A tryptophan on a strand marked this binding site on TEN1, a telomere length regulation and capping protein from Sordariomycetes.

Target sequence: MSRGPLPSQLCLLSDLPLRSPGEKVRFMGCVTSYSTHSAVLTLEHNFPKGSHVSALVDVQLLLGTIKSNETQIGEWVNVVGYVTPSPPGTRAKGTGEPRKAAIQALMLWSTGPIDLQRYESTFIIA

Starting minibinder, 64 residues: SITVDEILDLIAEEMKHFSPASRNALRQPVAAILKGGKKGILTEEEVIVELKSLIKEYKALRKQ

Predicted starting complex, target first:
């Protein structure tokens, strides 16, 4: 029977809009913006190419531990967190408009020097 | 039930069988999980669960 917490599920950032609130996920993304006012880190990972998804990552719980390089635009980071309800006005419509997924972060760490193509190859589906 | 120290010992033993790339890839998430526990963001059960999931993932990759 279920009794304890479930482990995070490794997934692509582009798959996050398909997940339900309450699911615990782990994904990697590139920082495209950071709002210190709202404590929201925006991450993107364009894979598969043309996916156009932004993860809106609430780092409120991490403010005492997050490192300055982990919020720099262009940095690749890993996140474990819960999928939360998307903000009002989030849409999956229209070419070129990013779909949004809202995440409550529990853990975040910098990927460091990583072979992005090797990471992506673990998700290739024939 | 397994403790955090016991799961860390298991991870150290399993890492002896990993490639250098896999060992390097494991260091940061292990550290992040432990930090989450020390800061109270994760319960001890959550720390153990995430560490178990992490090593299981990397053990599976080693067989490829």
């Amino acid at each position: 029977m279920s009794r304890g917490p479930l482990p995070s599920q490794l997934c692509l950032l582009s798959d996050l809009p398909l997940r339900s609130p309450g699911e615990k996920v782990r994904f990697m993304g590139c920082v495209t913006s950071y709002s210190t006012h709202s404590a929201v880190l925006t991450l993107e990972h364009n894979f598969p190419k043309g996916s156009h998804v932004s993860a809106l990552v609430d780092v409120q719980l991490l403010l005492g531990t997050i490192k300055s390089n982990e919020t720099q635009i262009g940095e690749w980071v890993n996140v474990v967190g819960y999928v939360t309800p998307s903000p009002p006005g989030t849409r999956a419509k229209g070419t070129g408009e990013p779909r949004k997924a809202a995440i409550q972060a529990l853990m975040l760490w910098s990927t460091g020097p990583i072979d992005l193509q090797r990471y992506e190859s673990t998700f290739i589906i024939a | 039930s397994i403790t955090v120290d016991e799961i860390l010992d298991l991870i150290a033993e399993e890492m002896k069988h990993f490639s250098p790339a896999s060992r390097n890839a494991l260091r940061q998430p292990v550290a992040a999980i432990l930090k989450g526990g020390k800061k109270g963001i994760l319960t001890e059960e959550e720390v153990i669960v995430e560490l178990k999931s992490l090593i299981k993932e990397y053990k599976a990759l080693r067989k490829q």

Nothing here was measured: the structures were predicted, and each effect came from comparing how a model rated the interfaces.

The binder's second helix lay against that tryptophan, target Trp109, and the following loop covered target Leu106 and Met107. Its third helix passed target Pro5 and Pro7 and offered glutamates to target Lys24 and Arg26. Each round made replacements in the parent, the best binder design so far.

## Round 1

Together, Ala25Ser, Ala60Lys and Leu61Ile were expected to help, and the variant became the parent. Binder position 25 sat in helix 2, and 60 and 61 in helix 3. None touched the target steadily before or after, so contacts did not explain the gain.

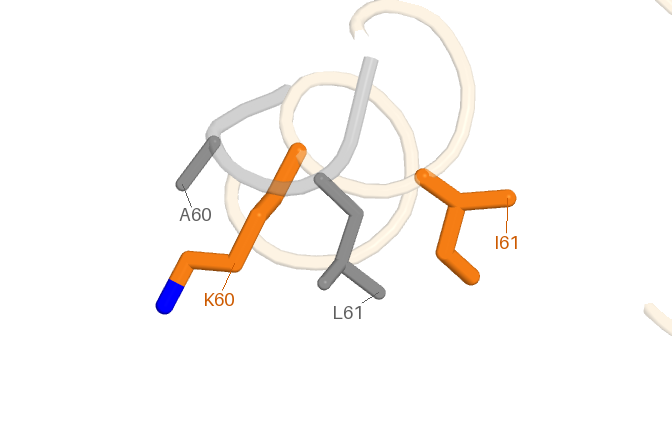
Leu61Ile and Ala60Lys, with old side chains gray and new ones orange; target residues, blue in close-ups, were too distant to draw. Here and below, any dashes link polar atoms that lie close in one sampled model; some don't hold up in repeat predictions, and the text doesn't count them.

## Round 2

With Ile33Leu, Glu45Asp and Glu46Tyr, the design was predicted to bind far worse. In the parent, Ile33 rested on target Met107, both glutamates lay against target Pro5, and Glu46 hydrogen-bonded to target Tyr82. The variant could not be placed reliably, leaving the responsible replacement unknown.

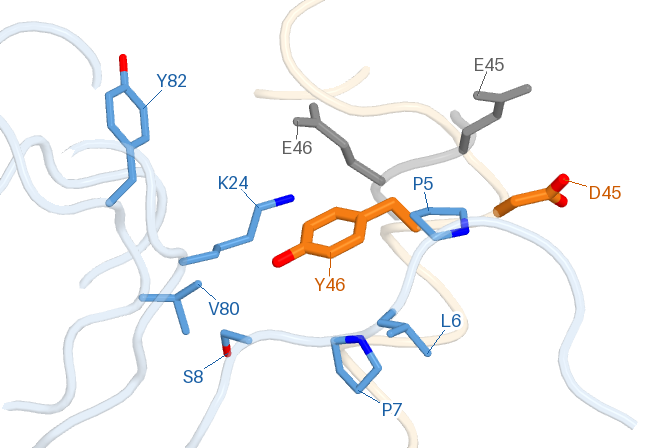
Glu46Tyr and Glu45Asp near target Pro5, Lys24 and Tyr82.

## Round 3

Pro29Val, Leu42Tyr and Glu50Val made binding much less likely, by the model. Binder Pro29 had touched target Trp109, and Leu42 target Leu106 and Met107. Binder Glu50 had hydrogen-bonded to target Ser8 and formed a salt bridge with Lys24. Valine's side chain can do neither, which may partly explain why no convincing complex emerged.

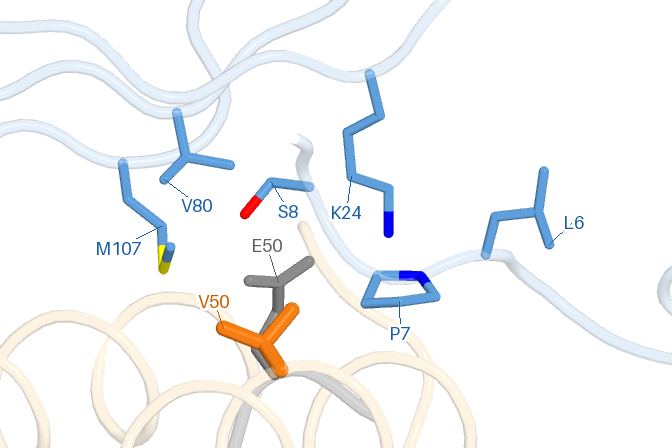
Glu50Val, overlaid on the parent's pose, near target Ser8 and Lys24.

## Round 4

The combination of Pro29Val, Lys35Glu and Glu46His was expected to hurt greatly. It altered the binder's contact with target Trp109, reversed a charge beside target Thr65, and removed the carboxylate bonded to target Tyr82. The binder's position became uncertain, and any of these could have contributed.

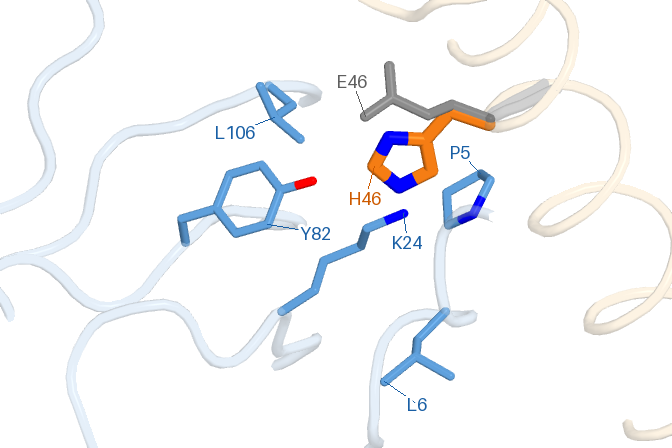
Glu46His, overlaid on the parent's pose, near target Pro5 and Tyr82.

## Round 5

Lys35Tyr, Lys39Gln and Val49Met gave a design predicted to bind much worse. Both binder lysines had leaned on target Thr65, and Val49 on target Pro5 and Pro7. Methionine may have been too long to sit against those rigid rings, though there was no dependable pose to check.

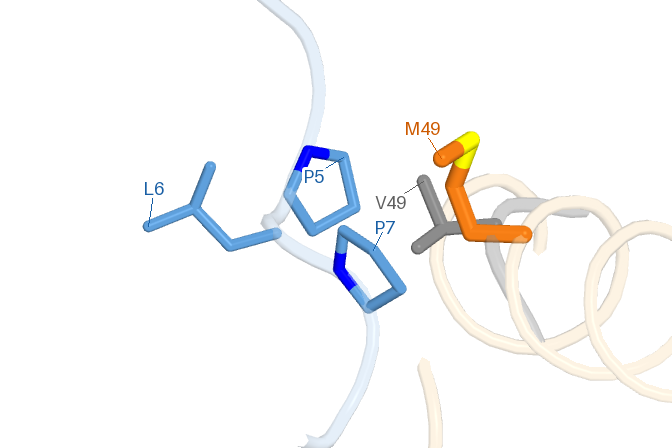
Val49Met beside target Pro5, Leu6 and Pro7.

## Round 6

After Ala32Val, Ile55Leu and the reversion Ile61Leu, the binder was far less likely to bind, by the model. Of the original residues, only Ala32 had a steady partner, target Trp109. The contacts did not reveal why such conservative replacements left the binder without a settled placement.

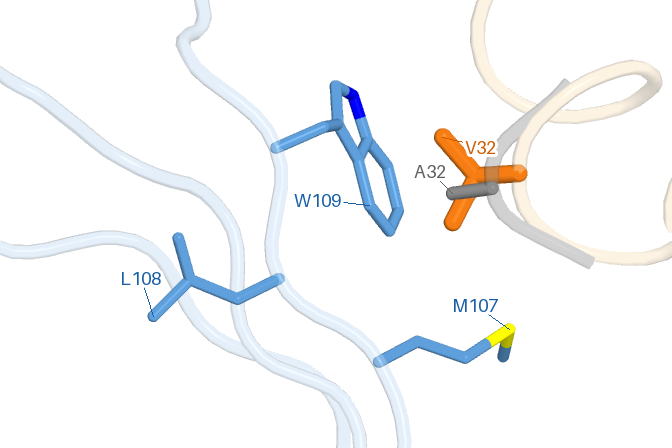
Ala32Val beside target Met107, Leu108 and Trp109.

## Round 7

Pro29Trp, Ile41Phe and Leu42Glu were expected to hurt badly. Binder Pro29 had met target Trp109, while in the loop Ile41 had touched target Leu61 and Leu106, and Leu42 target Leu106 and Met107. Added bulk, or a charge against this nonpolar patch, could explain why the model found no reliable fit.

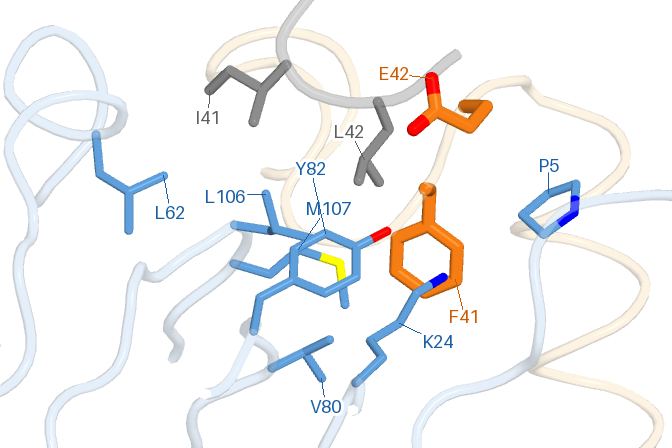
Ile41Phe and Leu42Glu, overlaid on the parent's pose, near target Leu106 and Met107.

## Round 8

A variant carrying Leu42Lys and Leu54Lys was predicted to bind far worse, and its docking was uncertain. Binder Leu42 had covered target Leu106 and Met107, whereas Leu54 only grazed target Arg26. Lysine plausibly suited neither the greasy patch nor the neighborhood of another positive charge.

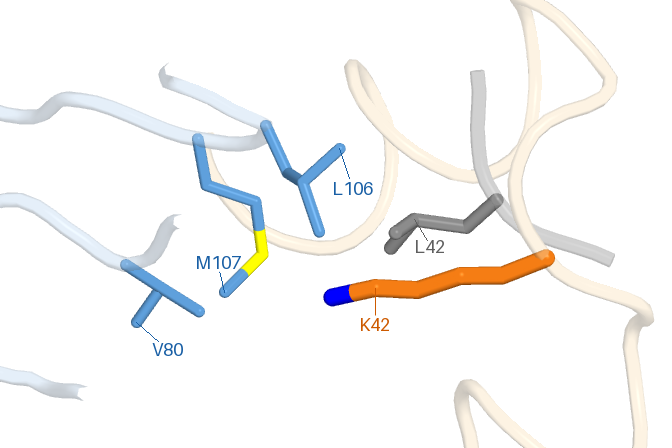
Leu42Lys, overlaid on the parent's pose, near target Val80, Leu106 and Met107.

## Round 9

Lys39Leu with Leu54Glu left the design less likely to bind, by the model. Binder Lys39 had rested on target Thr65, and Leu54 had brushed target Arg26. A glutamate might in principle pair with that arginine, but no trustworthy pose supported the idea.

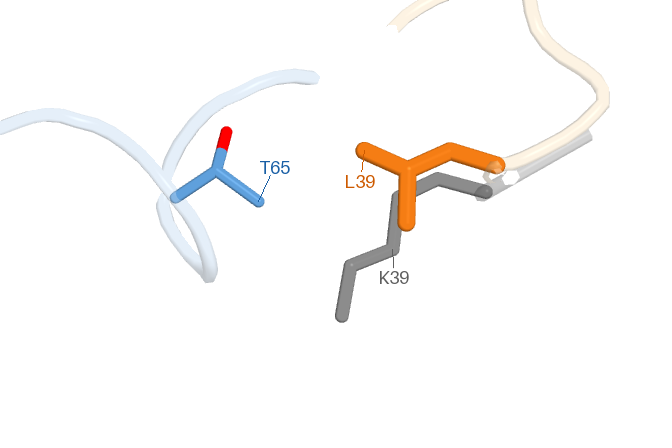
Lys39Leu beside target Thr65.

## Round 10

For Lys39Ser, Glu45Trp and Glu50His, the prediction was much worse binding. Binder Lys39 had touched target Thr65, Glu45 target Pro5, and Glu50 target Ser8 and Lys24. No clear arrangement replaced these contacts. Histidine, usually neutral, was probably a poor substitute in the salt bridge.

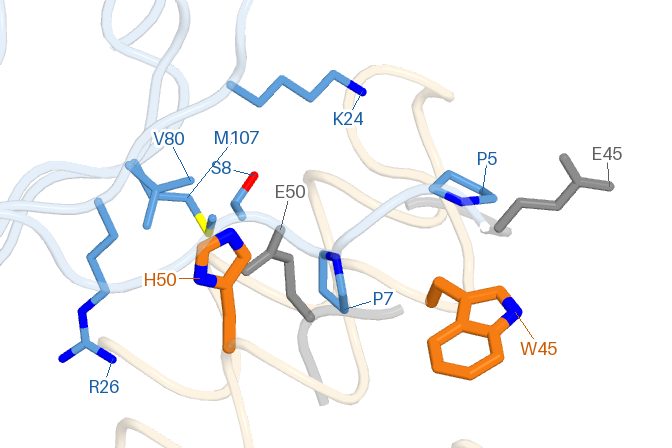
Glu50His and Glu45Trp near target Pro5, Ser8 and Lys24.

## Round 11

Glu46Asn, Ser53Phe and Leu54Phe were expected to hurt severely. Binder Glu46 had bonded to target Tyr82, while Ser53 and Leu54 had just reached target Pro7 and Arg26, respectively. Adjacent aromatic rings might have crowded helix 3 away, but the complex was too uncertain to tell.

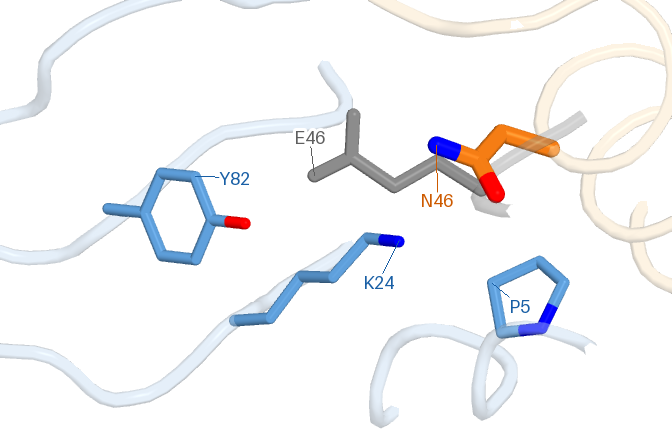
Glu46Asn near target Pro5, Lys24 and Tyr82.

## Round 12

With Gln28Tyr, Glu50His and Ser53Leu, binding was far less likely, by the model, and the round 1 design remained the parent. Binder Gln28 had lain on target Trp109, and Ser53 near target Pro7. Losing binder Glu50 again coincided with an unresolved pose, suggesting that its bonds to target Ser8 and Lys24 mattered.

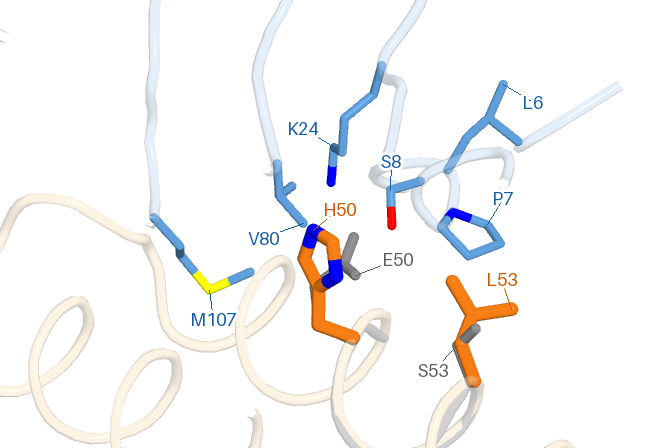
Glu50His and Ser53Leu, overlaid on the parent's pose, near target Pro7, Ser8 and Lys24.

## Round 13

Ala21Glu, Pro29Gly and Arg62Asn produced a design predicted to bind far better, and it became the parent. Binder positions 21 and 62 had lacked steady partners; now Glu21 rested on target Pro113 and Asn62 brushed target Arg118. Gly29 only skimmed target Trp109, where proline had packed.

The pose shifted too. Binder Ser25 gained a hydrogen bond to the backbone of target Thr111, Glu50 a salt bridge with target Arg26, and Ser53 packing against target Pro7. Binder Ile41, Leu42 and Glu46 let go of target Leu61, Leu106 and Tyr82, respectively. Removing a proline may have let helix 2 resettle, though that replacement was not tested alone.

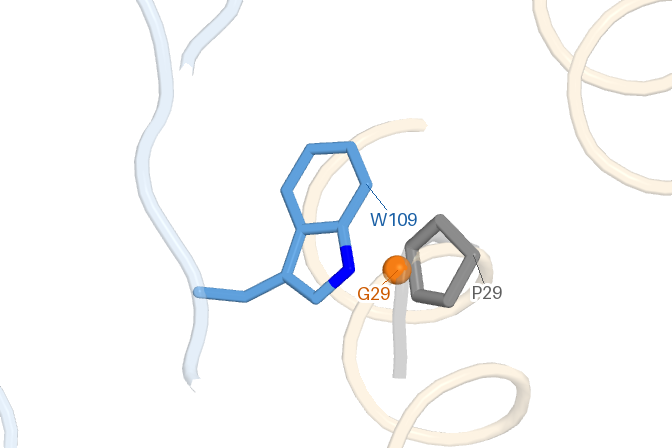
Pro29Gly beside target Trp109.

## Round 14

Ser19Asp and Ala32Thr were expected to help, and both were carried forward. In a binder loop, Asp19 formed a salt bridge with target Arg118, where serine had made no lasting contact. Thr32 kept alanine's contact with target Trp109 and also reached Met107. Charge pairing, fuller packing or both could account for the gain.

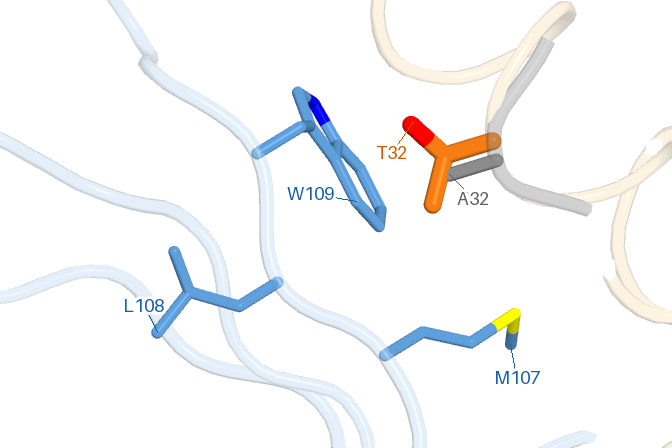
Ala32Thr beside target Met107, Leu108 and Trp109.

## Round 15

Asp19Tyr, Glu45Met and Glu57Tyr made the design much less likely to bind, by the model. Binder Tyr19 hydrogen-bonded to target Arg118, Met45 stayed on target Pro5, and Tyr57 lay against target Leu10, Arg26 and Tyr119. However, the salt bridges from Asp19 to target Arg118 and Glu57 to target Arg26 were gone. Aromatic packing apparently could not compensate, even with binder Glu50 regaining target Lys24.

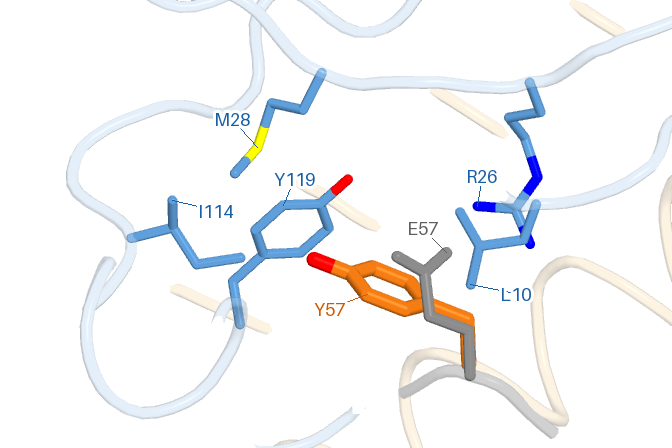
Glu57Tyr near target Leu10, Arg26 and Tyr119.

## Round 16

Carrying Ser22Leu, Gln28Leu and Val49Ala, the design was predicted to bind better and became the parent. Binder Leu22, like serine, only brushed target Ile114 and Arg118. Position 28 moved from target Trp109 to Ser110, and Ala49 kept target Pro7 but left Pro5. Binder Ile61 and Asn62 gained contacts with target Arg118, and Gln64 with target Ser121, so helix 3 may have seated more closely.

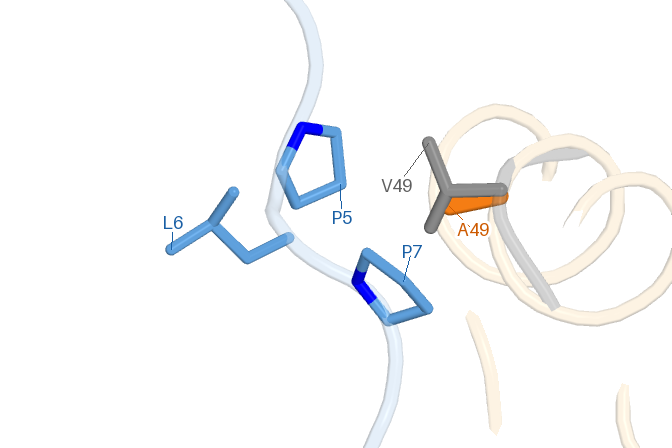
Val49Ala beside target Pro5, Leu6 and Pro7.

## Round 17

Leu28Tyr, Thr32Tyr and Tyr58Thr were expected to hurt a great deal. Binder Tyr28 merely grazed target Ser110, where leucine had packed. Tyr32 kept target Trp109 and hydrogen-bonded to Glu70 but lost Met107, and position 58 lost its faint contact with target Asn78. The rings were perhaps too bulky for this face of helix 2.

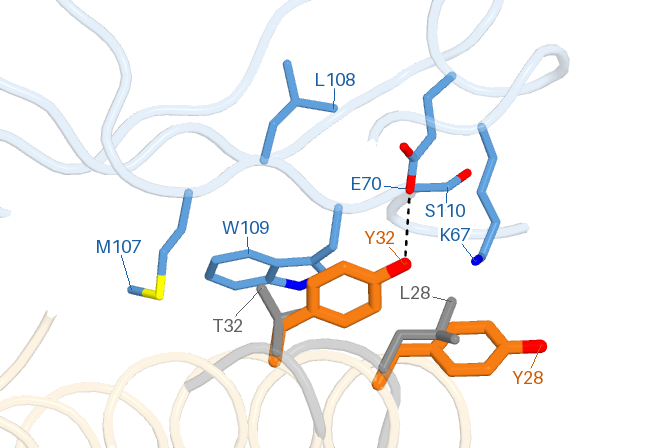
Thr32Tyr and Leu28Tyr near target Glu70, Met107, Trp109 and Ser110.

## Round 18

With Leu54Ala and Glu57Asn, predicted binding was far worse. Binder Ala54 lost leucine's light touch on target Trp109. Asn57 still lay on target Leu10 but, being neutral, made no salt bridge with Arg26, a likely contributor. Binder Ser53 also lost its packing on target Pro7 and a backbone hydrogen bond with Arg26.

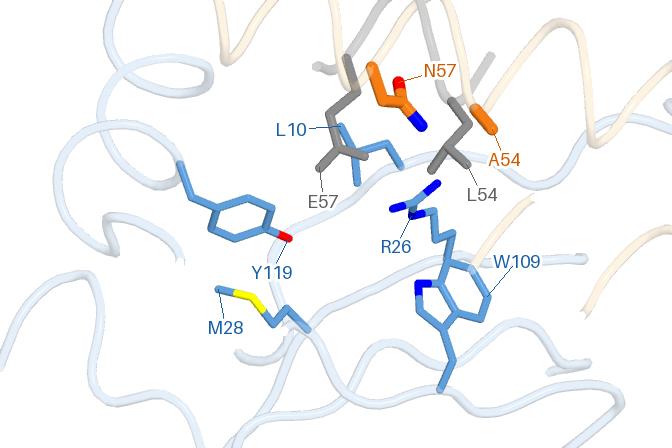
Glu57Asn and Leu54Ala near target Leu10, Arg26 and Trp109.

## What the predictions favored

The best design came from round 16, retained the replacements of rounds 1, 13 and 14, and was predicted to bind far better than the start.

Final sequence: SITVDEILDLIAEEMKHFDPELRNSLRLGVATILKGGKKGILTEEEVIAELKSLIKEYKKINKQ

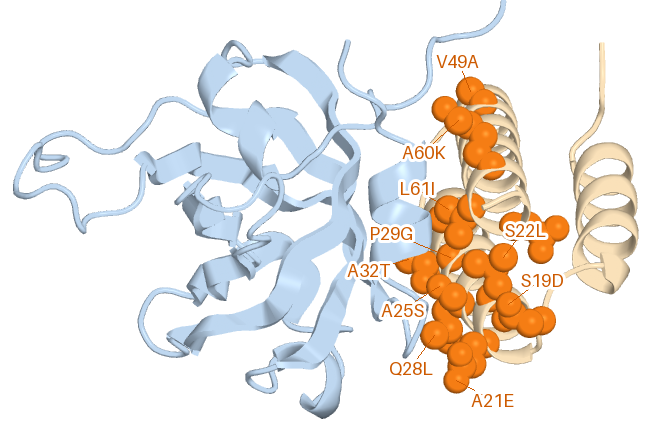
The final complex, with the target pale blue, the binder pale orange, and side chains differing from the start as orange spheres.

Because replacements always came in groups, individual preferences remained inferences. The predictions favored acidic binder residues facing the target's polar and basic groups: Glu50 at Ser8, Glu57 at Arg26, and Asp19 at Arg118. Binder Glu45 and Glu46 stayed against target Pro5, Ser25 and Ser53 supplied hydrogen bonds to target Thr111 and Arg26, and nonpolar Ile61 lay against target Arg118, Tyr119 and Thr122.

Along the target strand from Met107 to Ser110, the model preferred aliphatic Leu28, Ile33 and Leu42 on the binder, with compact Gly29 and Thr32. Small binder Ala49 suited target Pro7. The predictions argued against removing the acids at binder positions 46, 50 and 57, charging position 42, replacing Leu54, or placing aromatic bulk at 28, 29, 32 and 53.